The target is a DUF3297 family protein from Sphingomonadaceae.

Target sequence: MADKKPLPDRLSLDPRSPHFDNEVLQHGVGIRFNGKEKINVEEYCISEGWIRMAVGKSRDRHGNPMTIKMNGAVEPFYEGDEKGPGEDAEA

Starting nanobody (VHH), numbered sequentially along the chain: QVQLQESGGGLVQAGGSLRLSCAASGNISSSNVMGWYRQAPGKEREFVAGIFRDRTRDADSVKGRFTISRDNAKNTVYLQMNSLKPEDTAVYYCAAFGFSRRYNYWGQGTQVTVSS

Structure prediction before any mutation:
Amino acid sequence: MADKKPLPDRLSLDPRSPHFDNEVLQHGVGIRFNGKEKINVEEYCISEGWIRMAVGKSRDRHGNPMTIKMNGAVEPFYEGDEKGPGEDAEA
Amino acid sequence: QVQLQESGGGLVQAGGSLRLSCAASGNISSSNVMGWYRQAPGKEREFVAGIFRDRTRDADSVKGRFTISRDNAKNTVYLQMNSLKPEDTAVYYCAAFGFSRRYNYWGQGTQVTVSS
Repeated sequence: MADKKPLPDRLSLDPRSPHFDNEVLQHGVGIRFNGKEKINVEEYCISEGWIRMAVGKSRDRHGNPMTIKMNGAVEPFYEGDEKGPGEDAEA
Repeated sequence: QVQLQESGGGLVQAGGSLRLSCAASGNISSSNVMGWYRQAPGKEREFVAGIFRDRTRDADSVKGRFTISRDNAKNTVYLQMNSLKPEDTAVYYCAAFGFSRRYNYWGQGTQVTVSS
């Protein structure tokens, strides 16, 4: 599907964030950080060059995972969008 | 592979209450946002409420009436719907989104009908 909007410079999973974008997130977004795919990411920013991710066993005062901002090269990408060569309908 | 299943829908009179449940059939990461969406006949699907860890947001159309919550031990998200109005009549869907290799997960929906 080539009609998805370009991935934004900054995107957050926090529904209270101004960078929360449900339309983008519903398409499935993966993150490469310094060339490696990362999980447990909750926010990224391409222009500032960081991701925020959950770390270890540490918890904040509310019992949530502690997070850290990691600086580096950020490349978001749409997942689950690819079709194999033989899945198109034959004309 | 996560499957989401809604329950708790039904017919209720205006002013009444319902609680919707969304049970996940796999582990939902703390790095996923979960939410409720609804679609009335002839309308676009709209966001109702979202939850990420301990942070929540309700859509303006339901603010003060609906509350999203989560029980991580049961892997279940809830939507408490109070002061229901006929305009809340819709199919309600649960969904989960994340950044890793997680794909969009949608439930099949549960009908909520609010009569005058």

All structures and binding effects described here are inferred by computation, and none has been measured.

## Variant 1: Y103F

Y103F, in CDR3, scores level with the starting sequence. The tyrosine has no persistent contact with the target, and the phenylalanine only grazes target E79 and P85. The hydroxyl appears to contribute little here, and the substitution is not kept.

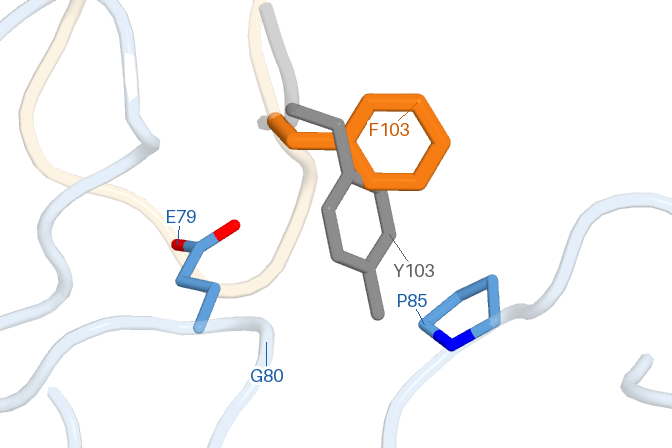
Y103F near target E79, G80 and P85, with the old side chain in gray, the new one in orange and target residues in blue. Only one of the repeated predictions is pictured each time, with dashes for its possible hydrogen bonds; the text counts only contacts that most of the models share.

## Variant 2: S29L/R57D/G98D

S29L/R57D/G98D is expected to be a much weaker binder than the parent sequence. In CDR2, D57 still rests on target P15 but lacks the arginine's hydrogen bond to that backbone. In CDR1, L29 loses a light contact with target N40. In CDR3, D98 brings a carboxylate beside hydrophobic target L13 and V29, where shedding water is probably costly. Any of these could contribute, and none is kept.

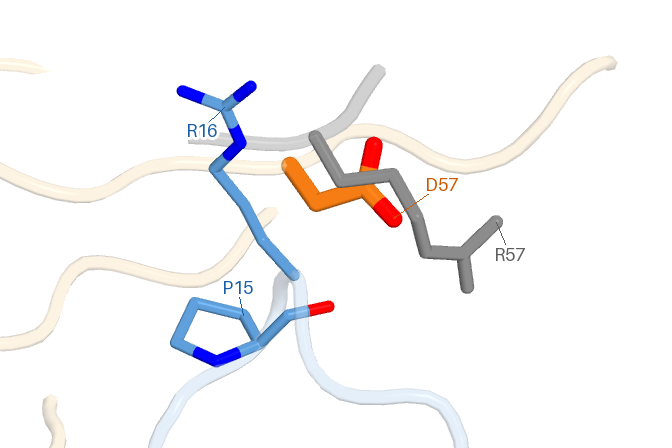
R57D beside target P15 and R16.

## Variant 3: R102G

R102G is computed to be favorable. The CDR3 arginine only brushes target E79, whereas the glycine hydrogen-bonds to it through the backbone. Binder R101 gives up its own backbone bond to E79 and packs against target F77, though it also nears the positive charge of target R32. Binder N104 gains contact with target G28. The benefit plausibly comes from the loop settling differently, and this variant becomes the parent sequence.

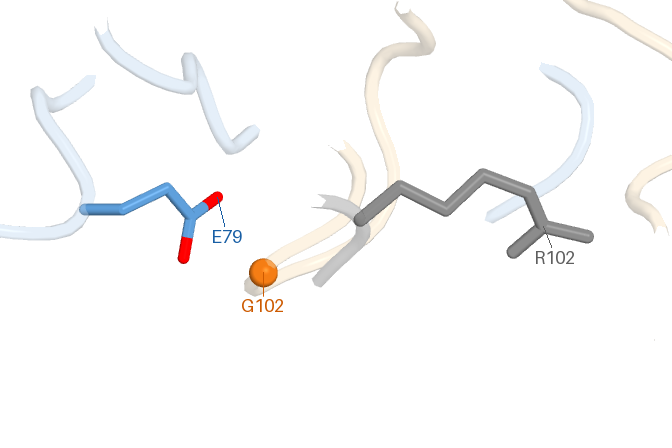
R102G beside target E79.

## Variant 4: S31L/G98N/F99I

S31L/G98N/F99I scores far below the parent sequence. Binder F99 occupies a largely hydrophobic pocket formed by target L11, L13, L25, V29, I31, V41, E42 and Y44. The shorter, beta-branched isoleucine no longer reaches L25, E42 or Y44. In CDR1, leucine forfeits S31's packing and hydrogen bond with target N40, while binder N98 makes only light contacts. The losses at 31 and 99 are both plausible causes, and the variant is dropped.

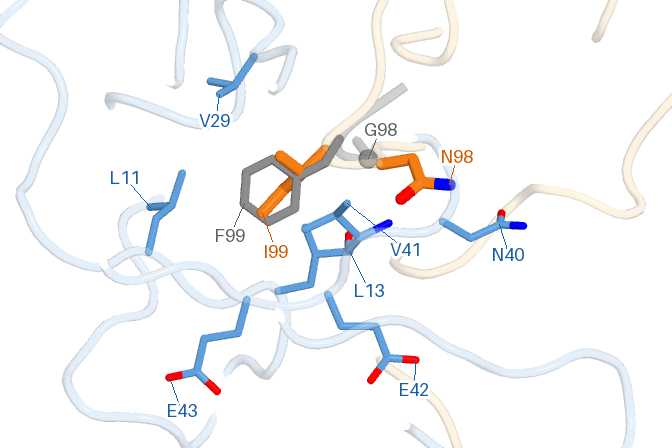
G98N and F99I among target L11, L13, V29, N40, V41 and E42.

## Variant 5: R55S/G98S/F99L

R55S/G98S/F99L scores above the parent sequence. Binder L99 retains most of the pocket contacts, including target L25 and E42, and exchanges Y44 for E43. Next to it, binder S100 gains a backbone-to-backbone hydrogen bond with target V29 and packs on target I39, while binder S98 lies lightly against the pocket residues.

In CDR2, S55 replaces the arginine's salt bridge to target D14 with a hydrogen bond, and in CDR1, S29 now bonds to target N40. This variant alone cannot apportion the gain. All three substitutions enter the parent sequence.

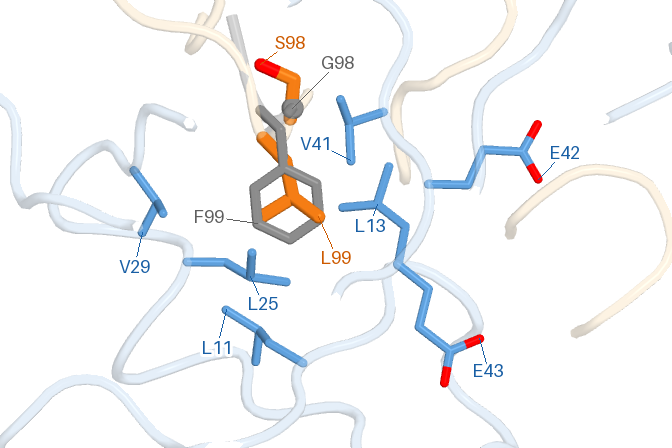
G98S and F99L among target L11, L13, L25, V29, V41 and E42.

## Variant 6: S31T/F97L/G102R

S31T/F97L/G102R is computed to be roughly neutral. Binder T31 packs on target N40, V41 and E42 but lacks the serine's hydrogen bond. In CDR3, L97 covers target L25 and Q26 as the phenylalanine does. The restored R102 trades the backbone bond to target E79 for a salt bridge with target E90. Gains and losses may cancel, and the parent sequence stands.

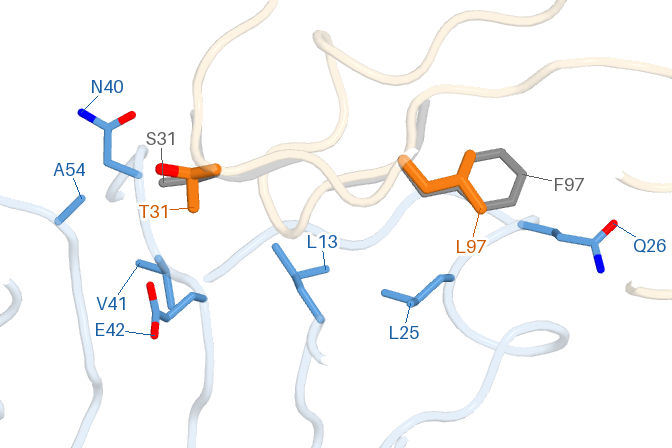
S31T and F97L with target L25, Q26, N40, V41 and E42.

## Variant 7: I51N/S55K/L99F

I51N/S55K/L99F is computed to be strongly unfavorable. CDR2 position 51 only grazes target P15 with either side chain, so any cost of asparagine may lie within the nanobody's own fold. Binder K55 lies against target D14 and R16 without the serine's hydrogen bond. Phenylalanine fills the pocket again, but binder S100 loses its backbone pairing with target V29, and binder S31 its bond to target N40. Nothing is carried forward.

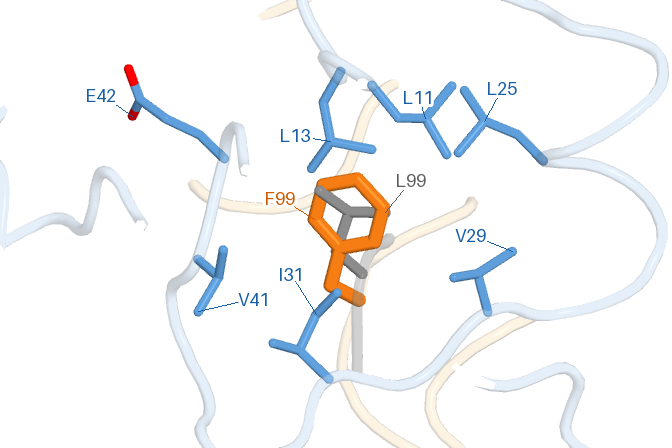
L99F among target L11, L13, L25, V29, I31 and V41.

## Variant 8: I51D/F52P/N104Y

I51D/F52P/N104Y scores far below the parent sequence and is discarded. No reliable binding arrangement emerges, so the new contacts cannot be read. In the parent, binder F52 covers target L13, D14, P15 and E42, and binder N104 hydrogen-bonds to the backbone of target L25. Both side chains are replaced here, and a charge followed by a proline could also distort the start of CDR2.

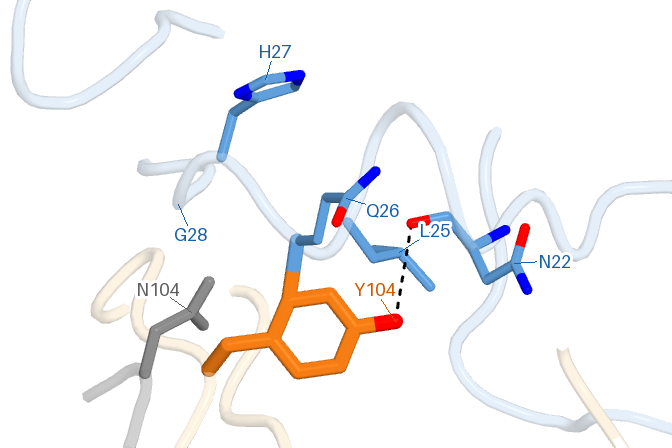
N104Y near target N22, L25, Q26 and G28.

## Variant 9: N104D

N104D scores about the same as the parent sequence. Aspartate cannot donate the asparagine's hydrogen bond to the backbone of target L25, and it sits near the like charge of target E79. Binder framework R45 gains a hydrogen bond to target Q26, which may compensate. The bond from binder 104 seems dispensable, although the parent keeps its asparagine.

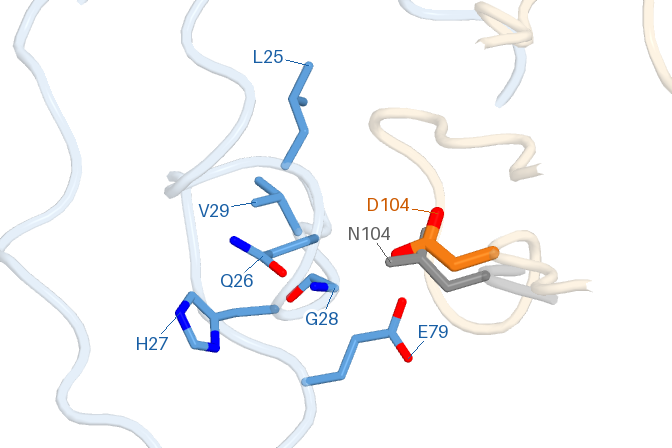
N104D near target L25, Q26, G28 and E79.

## Variant 10: G50K

G50K is expected to be a weaker binder than the parent sequence. The CDR2 glycine has only a faint contact with target P15, while lysine packs on target P15, F20 and N22 and hydrogen-bonds to N22. These added contacts do not explain the decline. Crowding, or partial burial of a charge without an acidic partner, may outweigh them. Glycine stays.

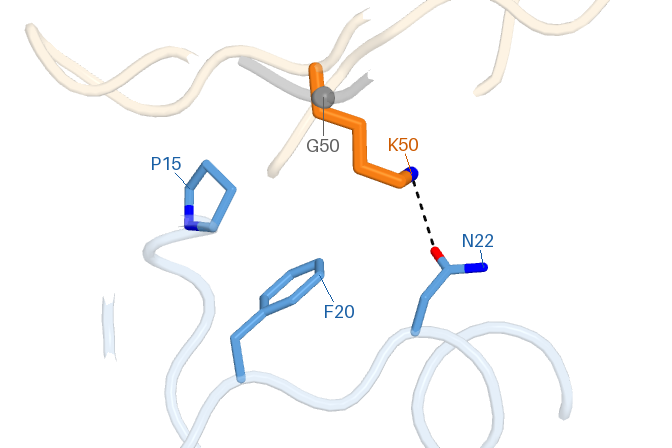
G50K beside target P15, F20 and N22.

## Variant 11: S98D/N104I

S98D/N104I is computed to be strongly unfavorable and is set aside. Binder I104 packs on target Q26 in place of bonding to the L25 backbone, and binder D98 again puts a charge beside target L13 and V29. In CDR1, S29 and S31 both lose their hydrogen bonds to target N40. Since variant 9 tolerates losing the bond from 104, and variant 2 also carries D98, the aspartate is the likelier culprit, though it is never tested alone.

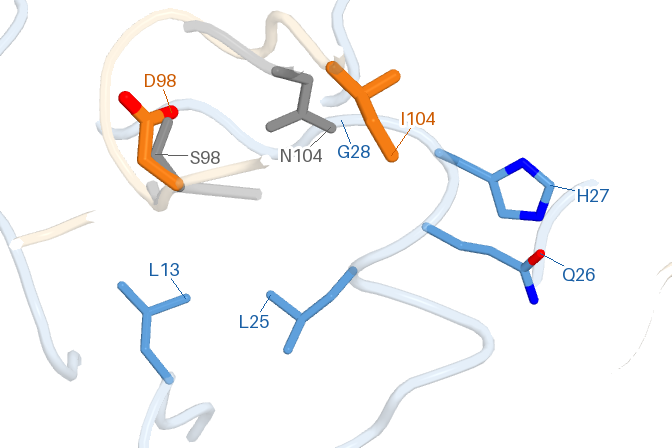
S98D and N104I near target L13, L25, Q26 and G28.

## Variant 12: S30G/R53H/S98T

S30G/R53H/S98T scores on a par with the parent sequence, which is retained. In CDR2, H53 replaces a salt bridge to target E42 with a hydrogen bond and still packs on target N64 and P65. Binder G30 leaves P65 and bonds to target N40 through its backbone, as the bonds to N40 from binder S29 and S31 disappear. Binder T98 makes the same light contacts as serine. This polar region appears to accept alternative hydrogen-bond networks.

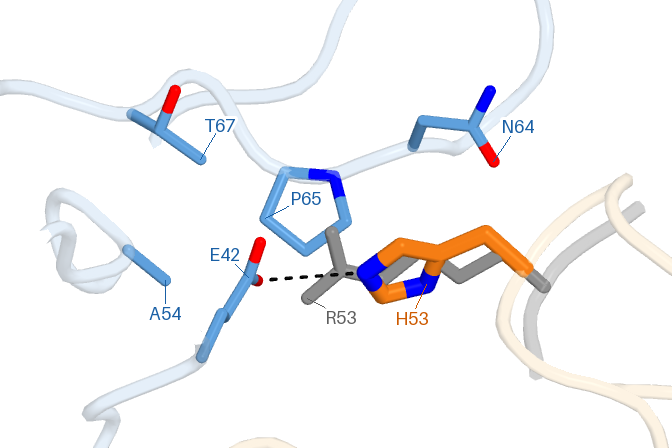
R53H beside target E42, N64 and P65.

## Variant 13: S31A/S100Y/R101Q

S31A/S100Y/R101Q scores below the parent sequence and is not adopted. Binder A31 and Y100 each lack a hydrogen bond that serine makes to the backbone of target N40, although Y100 keeps its pairing with target V29 and packs on E37 and I39. Binder Q101 stays against target F77 and E79 and avoids repulsion from R32, but gives up the salt bridge to E37. Together, the lost polar contacts probably outweigh that relief.

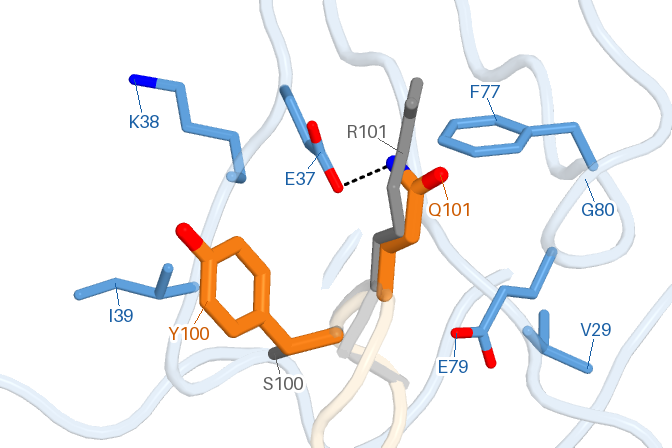
S100Y and R101Q among target V29, E37, I39, F77 and E79.

## Variant 14: L99F

L99F on its own is computed to be unfavorable. Phenylalanine touches nearly the same pocket residues as leucine, reaching target Y44 instead of E43. The surrounding hydrogen bonds change more: binder S100 loses target V29, binder S29 loses target N40, and binder N104 shifts from target L25 to E79.

The larger ring probably keeps CDR3 from seating as well. This reversion supports a share of variant 5's gain for leucine, which remains in the parent sequence.

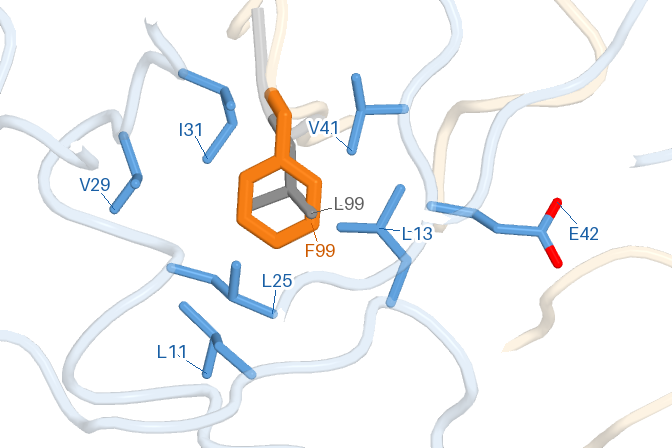
L99F in the pocket lined by target L11, L13, L25, V29, I31 and V41.

## Variant 15: S31G/R53I/L99Y

S31G/R53I/L99Y is expected to be a much weaker binder, and its placement on the target is too uncertain to assign contacts. The substitutions remove the binder side chains that bond to target N40 and E42, and put a larger, hydroxyl-bearing ring at the position that fills the hydrophobic pocket. Their separate costs are unknown, and the parent sequence is unchanged.

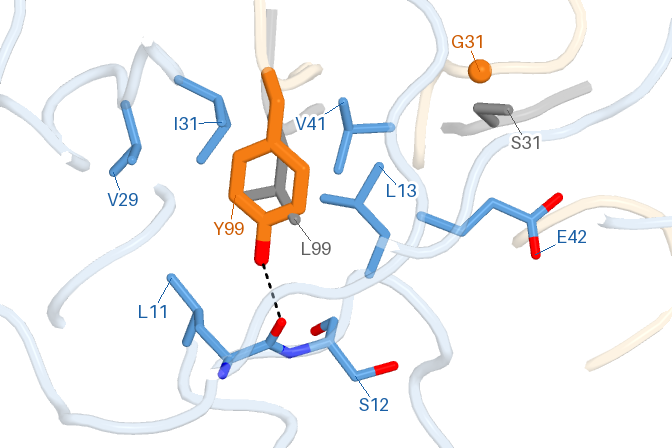
S31G and L99Y near target L11, L13, V29, V41 and E42.

## Variant 16: F97L/S100T

F97L/S100T is computed to be favorable and becomes the parent sequence. Binder L97 keeps the packing on target L25 and Q26, and binder framework residues Y37 and W106 now pack on Q26 too. Binder T100 preserves the backbone pairing with target V29 and the contact with I39, without the serine's bond to N40. Binder L99 reaches target Y44 instead of E43.

A smaller residue at 97 may let the framework approach, while threonine may favor an extended backbone. Neither is tested alone, and F97L also appears in the neutral variant 6.

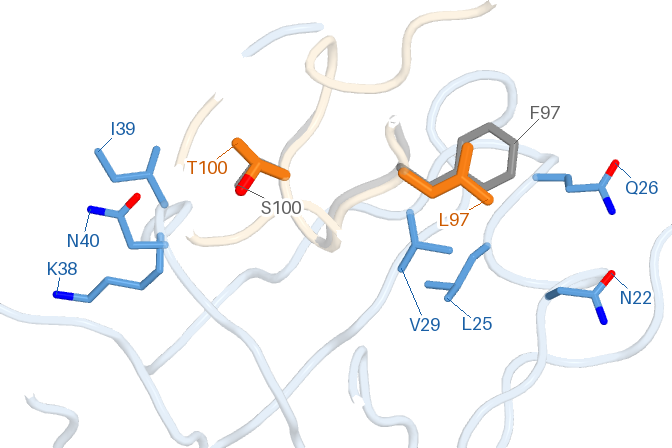
F97L and S100T with target L25, Q26, V29, I39 and N40.

## Variant 17: F52W/T56D

F52W/T56D is computed to make little difference. In CDR2, tryptophan covers target L13, D14 and E42 just as phenylalanine does. Binder D56 keeps the backbone hydrogen bond to target R16 and adds a salt bridge, while binder S29 loses its bond to target N40. The new charge pair may be too exposed to water to add much, and neither substitution is kept.

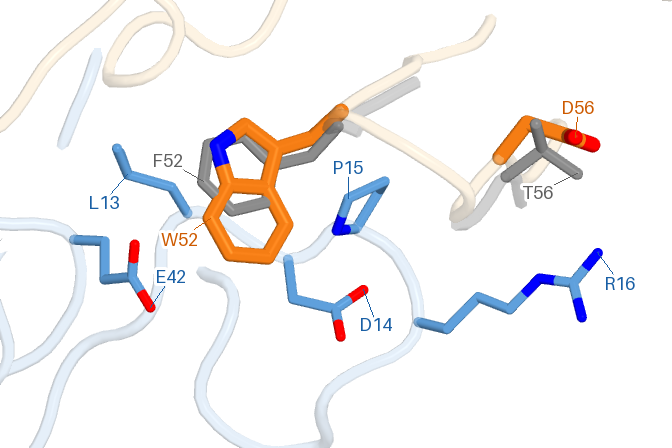
F52W and T56D beside target L13, D14, R16 and E42.

## Variant 18: L99P/R101K

L99P/R101K scores far below the parent sequence and is dropped. Binder P99 touches only target L13, L25 and V29, leaving much of the pocket empty, and it restricts the loop's backbone. Binder K101 keeps the salt bridge to target E37 and the packing on F77 and E79, but loses the arginine's contacts with K83 and G84. The underfilled pocket is probably the larger cost.

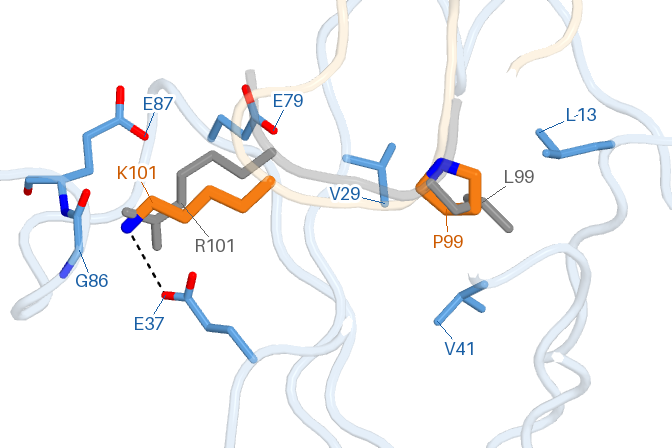
L99P and R101K with target L13, V29, E37, V41 and E79.

## Variant 19: G102N

G102N scores level with the parent sequence, so glycine is retained. Asparagine makes the same backbone hydrogen bond to target E79. This suggests that the gain in variant 3 depends on the backbone's placement and does not strictly require glycine.

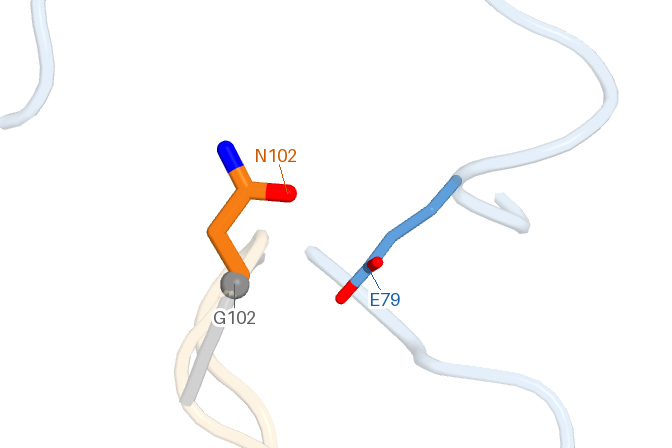
G102N beside target E79.

## The resulting design

The best design is variant 16, which carries R55S/F97L/G98S/F99L/S100T/R102G relative to the start. It scores far above the starting nanobody, and its interface is predicted with confidence.

Final sequence: QVQLQESGGGLVQAGGSLRLSCAASGNISSSNVMGWYRQAPGKEREFVAGIFRDSTRDADSVKGRFTISRDNAKNTVYLQMNSLKPEDTAVYYCAALSLTRGYNYWGQGTQVTVSS

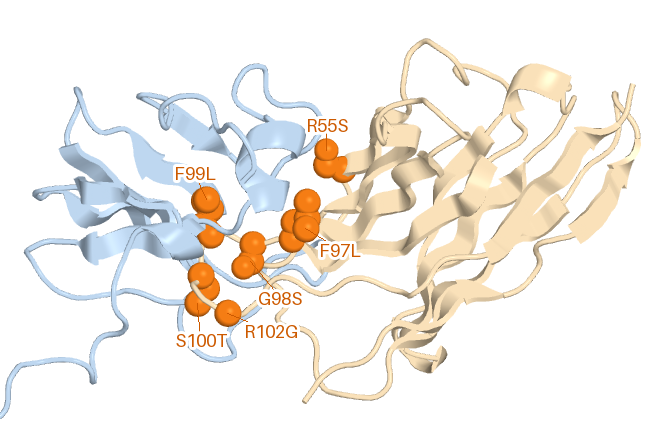
The final complex, with the target in pale blue, the binder in pale orange and side chains that differ from the start as orange spheres.

## What the predictions favor

The predictions favor a CDR3 anchored by binder position 99 in the hydrophobic pocket around target L11, L13, L25, V29, I31 and V41. Leucine is preferred to phenylalanine in a direct comparison. Isoleucine, tyrosine and proline appear only in combinations that score far lower.

Around that anchor, the better designs have a small, uncharged residue at binder 98 and a hydrophobic one at 97, against target L25 and Q26. Serine or threonine at binder 100 pairs its backbone with target V29. Arginine at binder 101 bridges to target E37 and lies on F77, while glycine or asparagine at 102 offers a backbone bond to target E79.

In the other loops, the models support a small hydroxyl side chain at binder 31 near target N40, an aromatic at 52 over target L13 and D14, and hydrogen-bond donors at 53 and 55 for target E42 and D14. Most of this evidence comes from combined substitutions and is less certain.

The predictions argue against lysine at binder 50 and, more tentatively, against aspartate or asparagine at 51 or 98. Added contacts or salt bridges do not reliably help, so the priority is to keep the pocket filled and the neighboring backbone hydrogen bonds intact.